Designing a minibinder against tRNA 2-thiouridine synthesizing protein B

The surface our binder covers on tRNA 2-thiouridine synthesizing protein B, from Shewanella, takes in a serine-rich loop, a largely helical stretch bearing leucines and aromatic rings, and the end of a helix that turns through a glycine.

The target sequence is: MKILHHICSSPSESNALACALRFFGPKDTLLLAGNAVTAALLPYWLNAMDGYDLCLMKADVDARGLTTQLTRFRQIDYAEFVALTLAHHKVISW

We start from this 65-residue minibinder: SEEEEEAIELLEIILPLLRDAVRTGDREQGRQHSRLFEDAARFVSPARRRRYDREFRRLRRAILG

Predicted complex (target, then binder):
């Protein structure tokens, strides 16, 4: 089973990321979108996500002016997002 | 709360980015980081955010007018 975990809220806005990580399977992918991209700036969450298959929505990174701060992370455009959803058995938006 | 503590940590990351935008005169980054500050500050109590708001208003005025 391959689940795509789609997170759109920051850790301050909700517990969505914490919940997704709690139920995260070994073949799953974590996608940070919207304000959730700011979690990649926070040392606690970087450590919690370490070793996970992680990507960020490029449009959301750029809109927040974080392009240079988050360049080390895999960032995807909308076409890649569609392909990612098709490559997984299930998408959960937390 | 944990939500408040994480928001404060984010404000402390954003303020240096705003300082850099002022230093380089980058108005687009100034707008983007100002919005990011405002979004995060929503989760900080008024008492705790006051010192961050003071610097934020100074920086925003310097870069955006």
């Amino acid at each position: 089973m391959k689940i795509l975990h789609h997170i759109c809220s920051s850790p301050s806005e909700s517990n969505a990321l914490a919940c997704a990580l709690r139920f995260f399977g070994p073949k799953d992918t974590l996608l940070l979108a919207g304000n959730a991209v700011t979690a990649a700036l926070l040392p606690y969450w970087l450590n919690a996500m370490d070793g996970y298959d992680l990507c960020l929505m490029k449009a959301d990174v750029d809109a927040r002016g974080l392009t240079t701060q988050l360049t080390r992370f895999r960032q995807i455009d909308y076409a890649e997002f569609v392909a990612l959803t098709l490559a997984h058995h299930k998408v959960i938006s937390w | 709360s944990e939500e408040e503590e994480e928001a404060i940590e984010l404000l402390e990351i954003i303020l240096p980015l705003l300082r850099d935008a002022v230093r380089t005169g980058d108005r687009e980054q100034g707008r983007q980081h100002s919005r990011l500050f405002e979004d995060a500050a929503r989760f900080v109590s008024p008492a705790r955010r006051r010192r961050y708001d003071r610097e934020f208003r100074r920086l925003r005025r310097a870069i955006l007018g």

Every structure and every change in binding described here is a computational prediction, not an experimental observation. Each mutant makes one substitution in the working design, meaning the best binder so far, and is judged against it.

1. Problem: Arg42, in the binder's second helix, forms a salt bridge with target Glu13. Is the p.Arg42Gln mutant predicted to bind more strongly than the starting design? Solution: No, more weakly. Gln42 makes no lasting contact with the target, and the likely cost is the lost attraction between opposite charges. We keep Arg42.

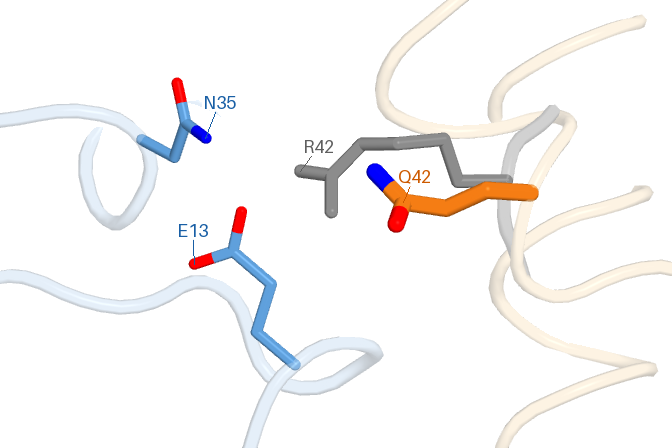
The p.Arg42Gln substitution, with the old side chain in gray, the new one in orange, and target Glu13 and Asn35 in blue. Only one of the repeated predictions is pictured each time, with dashes for its possible hydrogen bonds; the text goes by what most predictions agree on, which may be fewer bonds.

2. Problem: Ala40, also in the binder's second helix, has no stable contact with the target. How does p.Ala40Glu alter recognition? Solution: Predicted recognition improves. Glu40 hydrogen-bonds to Ser10 and Ser12 in the target's loop, and its carboxylate probably helps by reaching donors that a methyl group cannot use. Elsewhere, binder Leu10 gains contact with target Leu42, while binder Glu3 loses a backbone hydrogen bond to target Ser12. This mutant becomes the working design.

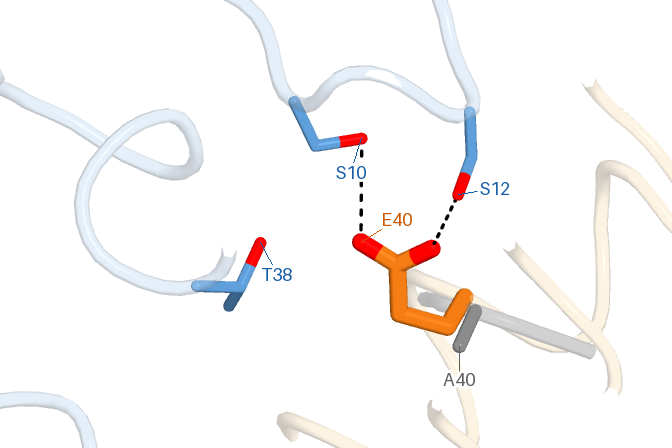
The p.Ala40Glu substitution beside target Ser10, Ser12 and Thr38.

3. Problem: Glu3, near the start of the binder's first helix, rests against target Ser12. Should p.Glu3Lys go into the next round? Solution: Yes; it is predicted to boost binding. Lys3 lies along target Ser12, Glu13 and Ser14 and hydrogen-bonds to target Asn15. Exchanging a negative charge for a positive one plausibly suits a loop that carries its own glutamate. We carry Lys3 forward.

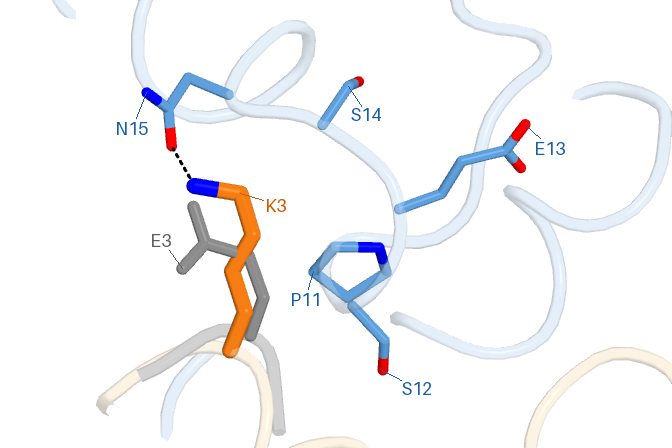
The p.Glu3Lys substitution beside the target stretch from Pro11 to Asn15.

4. Problem: Phe43, in the binder's second helix, lies against target Ser12 and Glu13. Is the p.Phe43Asp mutant expected to be a stronger binder than the working design? Solution: No, a weaker one. Asp43 touches and hydrogen-bonds to target Ser12 but leaves Glu13. Hydrogen bonds from binder Ala7 to target Ser12 and from binder Asp39 to target Asn35 disappear, and binder Glu40 now sits close to the like charge of target Glu13. Crowding of negative charges is a likely cause, so Phe43 stays.

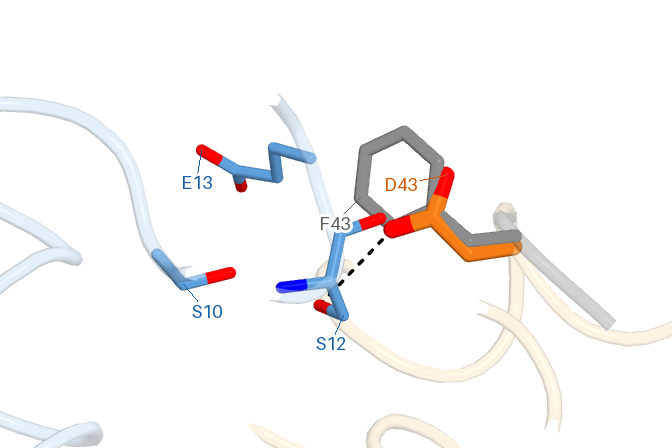
The p.Phe43Asp substitution with target Ser10, Ser12 and Glu13.

5. Problem: Binder Lys3 contacts target Ser12, Glu13 and Ser14 and hydrogen-bonds to Asn15. How does p.Lys3Arg change the way the binder recognises the target? Solution: Modelled recognition is essentially unchanged. Arg3 still touches both serines and hydrogen-bonds to the backbone of target Glu13. Either long, positive side chain seems to serve, and we retain Lys3.

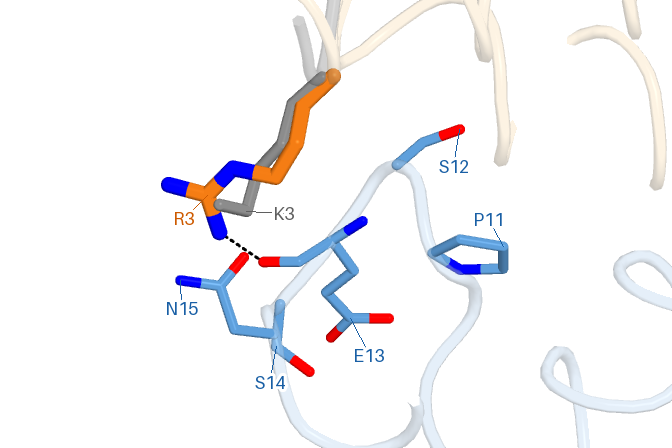
The p.Lys3Arg substitution with target Ser12, Glu13, Ser14 and Asn15.

6. Problem: Leu36, in the binder's second helix, nestles among target Thr38, Arg64 and Leu66. Should we take p.Leu36Phe forward? Solution: No; it is predicted to undermine binding severely. Phe36 touches target Thr38, Leu41 and Leu66 but loses Arg64, and binder Glu40 loses its hydrogen bond to target Ser10. The ring is hydrophobic, but probably too bulky or too flat for a space that fits leucine. Leu36 remains.

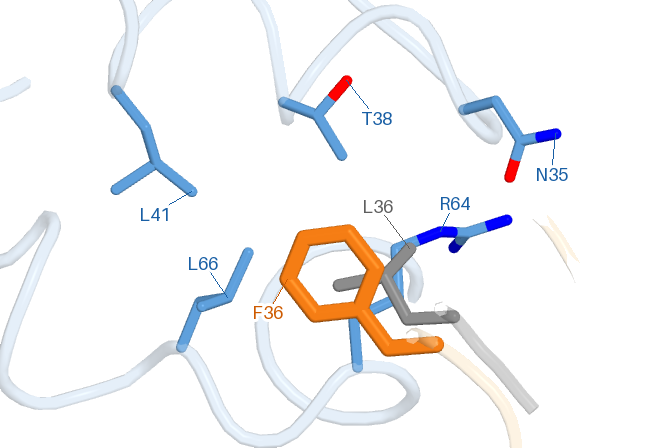
The p.Leu36Phe substitution among target Thr38, Leu41, Arg64 and Leu66.

7. Problem: Consider binder Leu36 again, against target Thr38, Arg64 and Leu66. Does p.Leu36Tyr give a stronger predicted binder than the working design? Solution: No, a far weaker one. The mutant cannot be placed reliably on the target, so we have no new contacts to read. Together with phenylalanine, it suggests that this site accommodates aromatic rings poorly. We keep leucine.

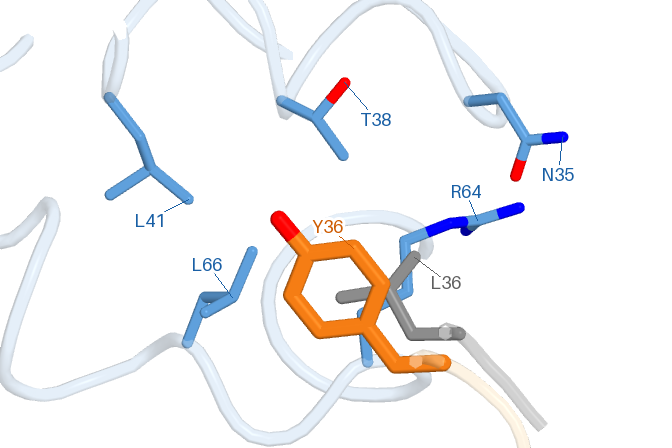
The p.Leu36Tyr substitution with target Thr38, Leu41, Arg64 and Leu66.

8. Problem: Ile13, in the binder's first helix, leans on target Leu41. What does p.Ile13Ala do to recognition? Solution: Recognition is predicted to worsen. Ala13 no longer holds a contact with the target, binder Glu9 parts from target Leu42, and binder Asp39 loses its hydrogen bond to target Asn35. Alanine is presumably too short to cover the target's hydrophobic Leu41. Ile13 stays.

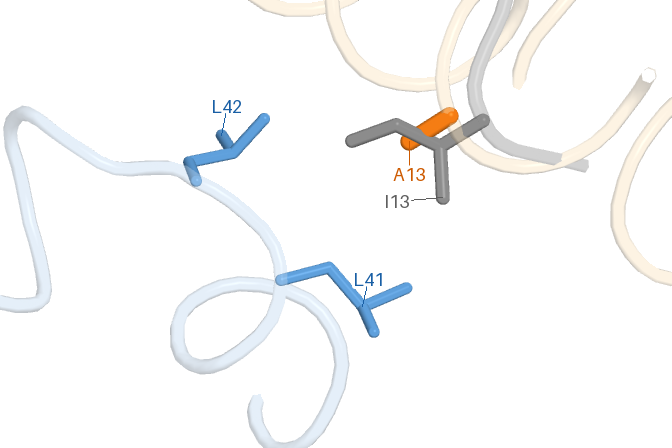
The p.Ile13Ala substitution opposite target Leu41 and Leu42.

9. Problem: Gln32, in the binder's second helix, hydrogen-bonds to the backbone of target Asp62 and touches target Ala63, Arg64 and Gly65. Does p.Gln32Glu belong in the next round? Solution: No; it is expected to weaken binding. Glu32 keeps the packing but lacks the hydrogen bond, and binder Leu36 and Asp39 lose target Thr38 and Asn35, respectively. A negative charge is probably unwelcome near Asp62 and the backbone carbonyls that end this target helix. We keep Gln32.

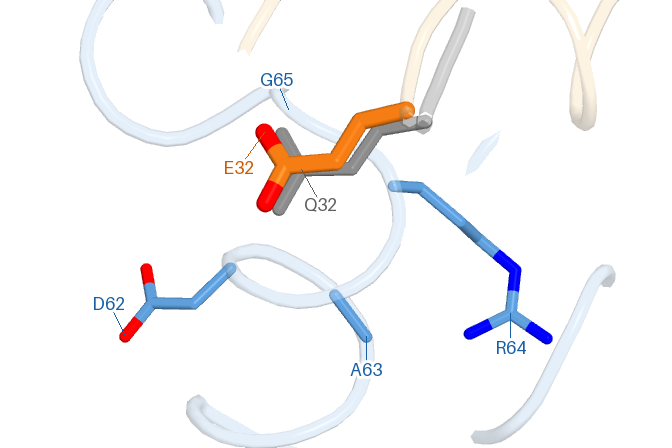
The p.Gln32Glu substitution beside target Asp62, Ala63, Arg64 and Gly65.

10. Problem: Binder Glu40 hydrogen-bonds to target Ser10 and Ser12. Is the p.Glu40Gln mutant computed to bind more tightly than the working design? Solution: No, less tightly. Gln40 only grazes target Ser10, Ser12, Glu13 and Asn35, and binder Leu36 loses target Thr38. Since the two side chains are nearly the same size, we can infer that the charged carboxylate, a stronger hydrogen-bond acceptor, is what matters. Glu40 remains.

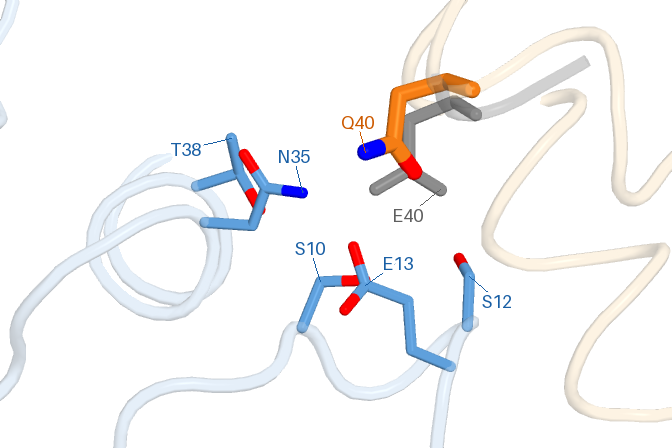
The p.Glu40Gln substitution with target Ser10, Ser12, Glu13 and Asn35.

11. Problem: Glu6, in the binder's first helix, touches and hydrogen-bonds to target Trp45. How does p.Glu6Tyr affect recognition? Solution: Modelled recognition improves. Tyr6 spreads across target Pro11, Leu42, Tyr44 and Trp45. An aromatic ring likely buries this largely nonpolar patch better than glutamate can, even though binder Lys3 gives up its hydrogen bond to target Asn15. The working design now includes Tyr6.

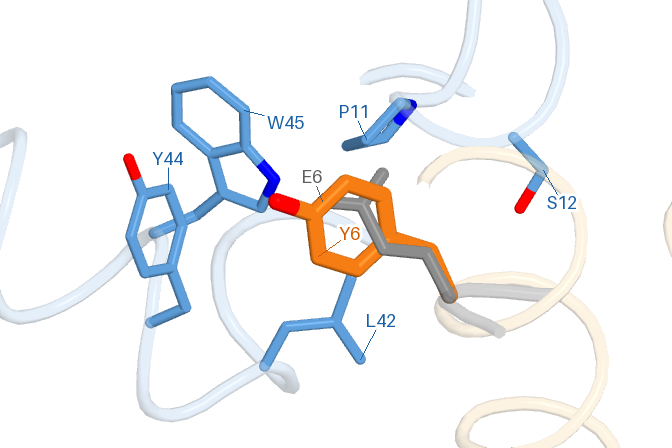
The p.Glu6Tyr substitution among target Pro11, Leu42, Tyr44 and Trp45.

12. Problem: We return to binder Glu40 and its hydrogen bonds with target Ser10 and Ser12. Should p.Glu40Lys go forward? Solution: No; predicted binding falls sharply. No trustworthy arrangement of the complex emerges, so our explanation rests on chemistry. Lysine's ammonium group cannot accept hydrogen bonds, which appears to be the job of this position. We keep Glu40.

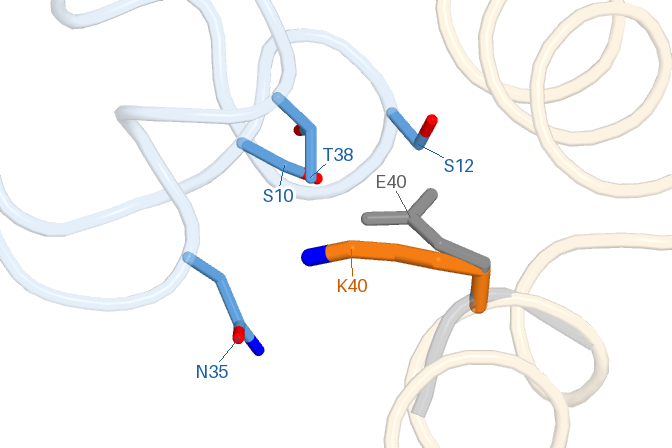
The p.Glu40Lys mutant laid onto the working design's pose, with target Ser10, Ser12, Asn35 and Thr38.

13. Problem: Binder Phe43 covers target Ser12 and Glu13. Is the p.Phe43Arg mutant predicted to be a stronger binder than the working design? Solution: No, about equivalent. Arg43 covers the same residues and hydrogen-bonds to target Ser12, and binder Tyr6 gains a hydrogen bond to target Trp45. However, binder Ala7 and Glu40 lose hydrogen bonds to target Ser12 and Ser10, respectively. Gains and losses may simply cancel, and Phe43 stays.

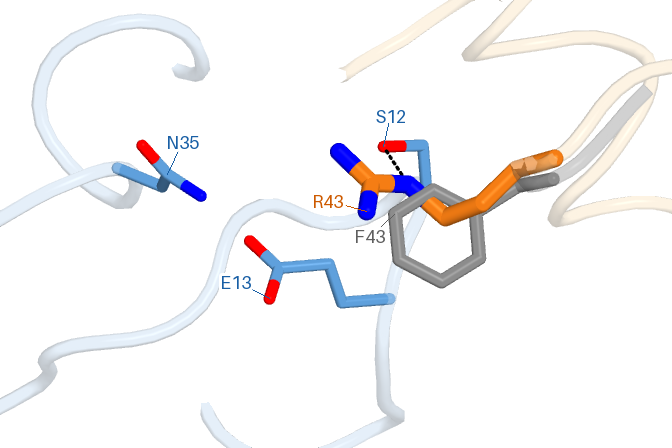
The p.Phe43Arg substitution with target Ser12, Glu13 and Asn35.

14. Problem: Binder Tyr6 sits against target Pro11, Leu42, Tyr44 and Trp45. How does p.Tyr6Phe alter recognition? Solution: Computed recognition is much the same. Phe6 meets the same target residues, which suggests that the ring does the work and the hydroxyl adds little. We continue with Tyr6.

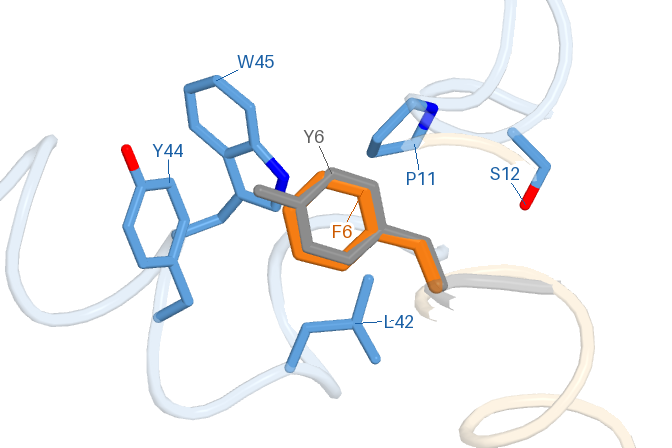
The p.Tyr6Phe substitution among target Pro11, Leu42, Tyr44 and Trp45.

15. Problem: Binder Gln32 hydrogen-bonds to the backbone of target Asp62 and lies along target Ala63, Arg64 and Gly65. Should p.Gln32Trp join the next round? Solution: No; it is predicted to damage binding badly. Trp32 touches only target Gly65, and binder Leu36 loses target Thr38. The indole is probably too large to settle against this turn. Gln32 remains.

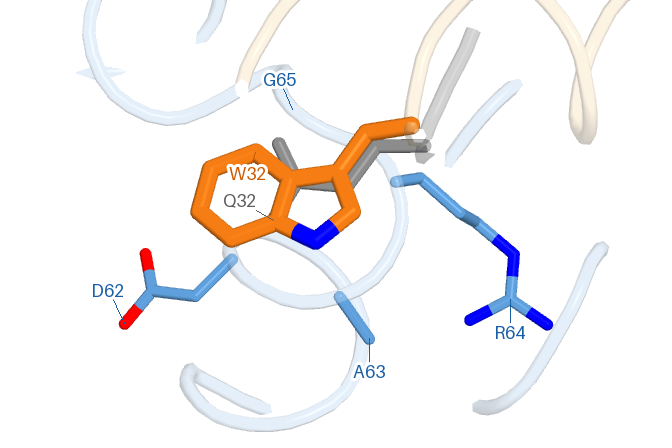
The p.Gln32Trp substitution beside target Asp62, Ala63, Arg64 and Gly65.

16. Problem: With Tyr6 now in the binder, its Lys3 touches target Ser12 and Ser14. In this setting, is the p.Lys3Arg mutant expected to bind more strongly? Solution: No, about equally. Arg3 contacts target Ser12, Glu13 and Ser14 and hydrogen-bonds to the Glu13 backbone. The added contacts bring no clear benefit, consistent with charge mattering more than any particular hydrogen bond. We keep Lys3.

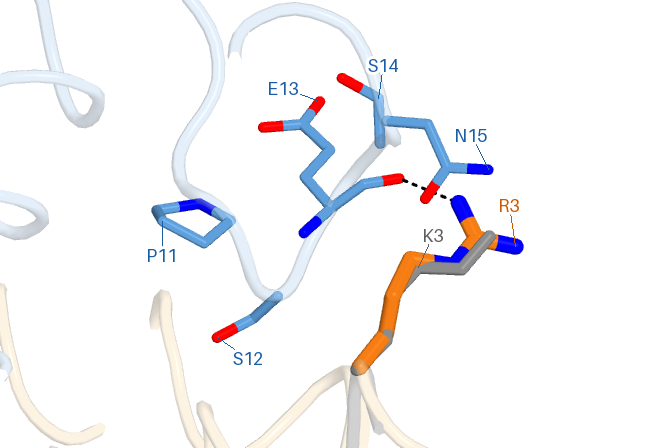
The p.Lys3Arg substitution beside the target stretch from Pro11 to Asn15.

17. Problem: Binder Gln32 still engages the backbone of target Asp62 and touches target Ala63, Arg64 and Gly65. What does p.Gln32Asn do to recognition? Solution: Predicted recognition holds about level. Asn32 touches only target Ala63 and Arg64, but new hydrogen bonds join binder Gln29 to the backbone of target Gly65 and binder Lys3 to target Asn15. These may compensate, so the bond to Asp62 seems dispensable when the side chain stays compact and neutral. We retain Gln32.

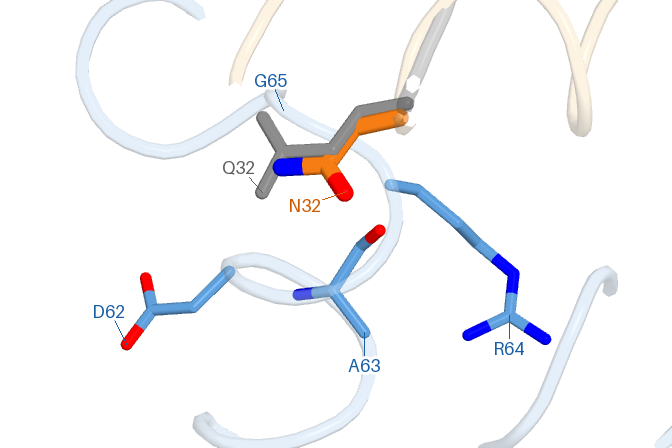
The p.Gln32Asn substitution with target Asp62, Ala63, Arg64 and Gly65.

18. Problem: Glu9, in the binder's first helix, rests on target Leu42. Should we take p.Glu9Arg forward? Solution: It is optional; modelled binding seems unaffected. Arg9 rests on the same leucine. The contact probably uses the hydrocarbon portion of either side chain, leaving the charge unimportant. Glu9 stays.

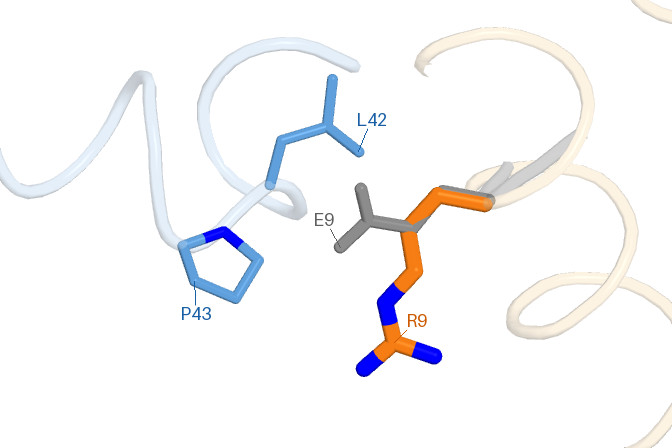
The p.Glu9Arg substitution opposite target Leu42 and Pro43.

19. Problem: The ring of binder Phe43 lies over target Ser12 and Glu13. Is the p.Phe43Trp mutant a stronger predicted binder than the working design? Solution: No, roughly equivalent. Trp43 keeps those contacts, although binder Leu36 loses target Thr38. There appears to be room for a larger ring here, but nothing more for it to reach. We keep Phe43.

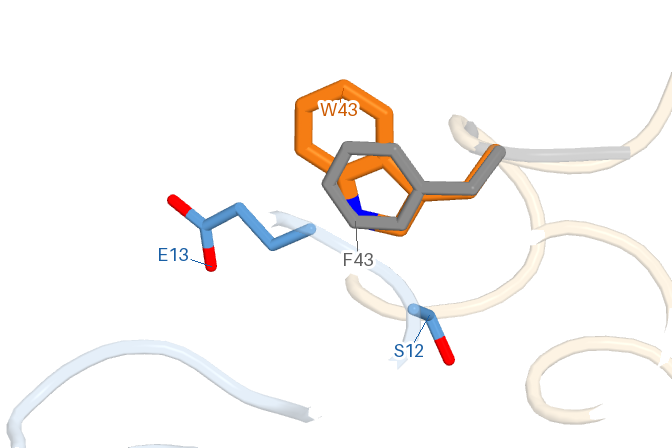
The p.Phe43Trp substitution beside target Ser12 and Glu13.

The best design overall combines p.Glu3Lys, p.Glu6Tyr and p.Ala40Glu. It is predicted to bind far better than the starting design, and its interface is modelled with confidence.

Its sequence is: SEKEEYAIELLEIILPLLRDAVRTGDREQGRQHSRLFEDEARFVSPARRRRYDREFRRLRRAILG

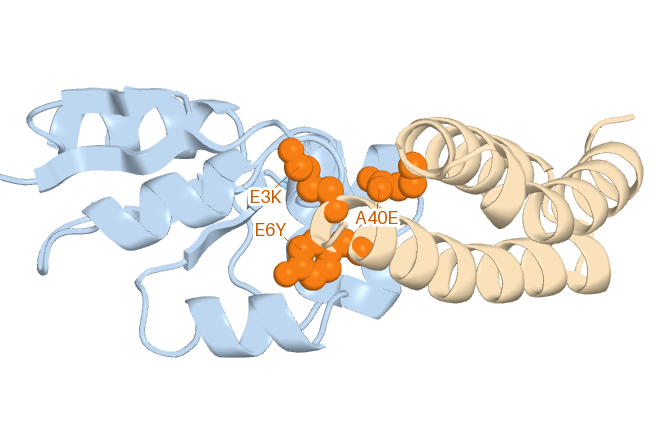
The whole final complex, with the target in pale blue, the binder in pale orange, and the side chains that differ from the start as orange spheres.

What, then, does this target want from a binder? At its serine-rich loop, the predictions favor a carboxylate at binder position 40 to meet target Ser10 and Ser12, lysine or arginine at position 3, and a large side chain at position 43, where phenylalanine, tryptophan and arginine all serve. Placement of charge matters, since an acid is favored at binder position 40 but disfavored at 3 and 43. Binder Arg42 is preferred to glutamine in the starting design, although its salt bridge is not among the final contacts.

Over the target's hydrophobic stretch, the predictions favor an aromatic ring at binder position 6, against target Pro11, Leu42, Tyr44 and Trp45, and isoleucine over alanine at position 13, against target Leu41. Binder position 9 tolerates either charge. Toward the target's glycine turn, they favor leucine at binder position 36 and a neutral amide at 32. Binder Ala7, Leu10, Leu17, His33 and Asp39 also contact the target, but these mutants do not test them. The changes to avoid most, with the largest predicted losses in binding, are phenylalanine or tyrosine at binder position 36, tryptophan at 32 and lysine at 40.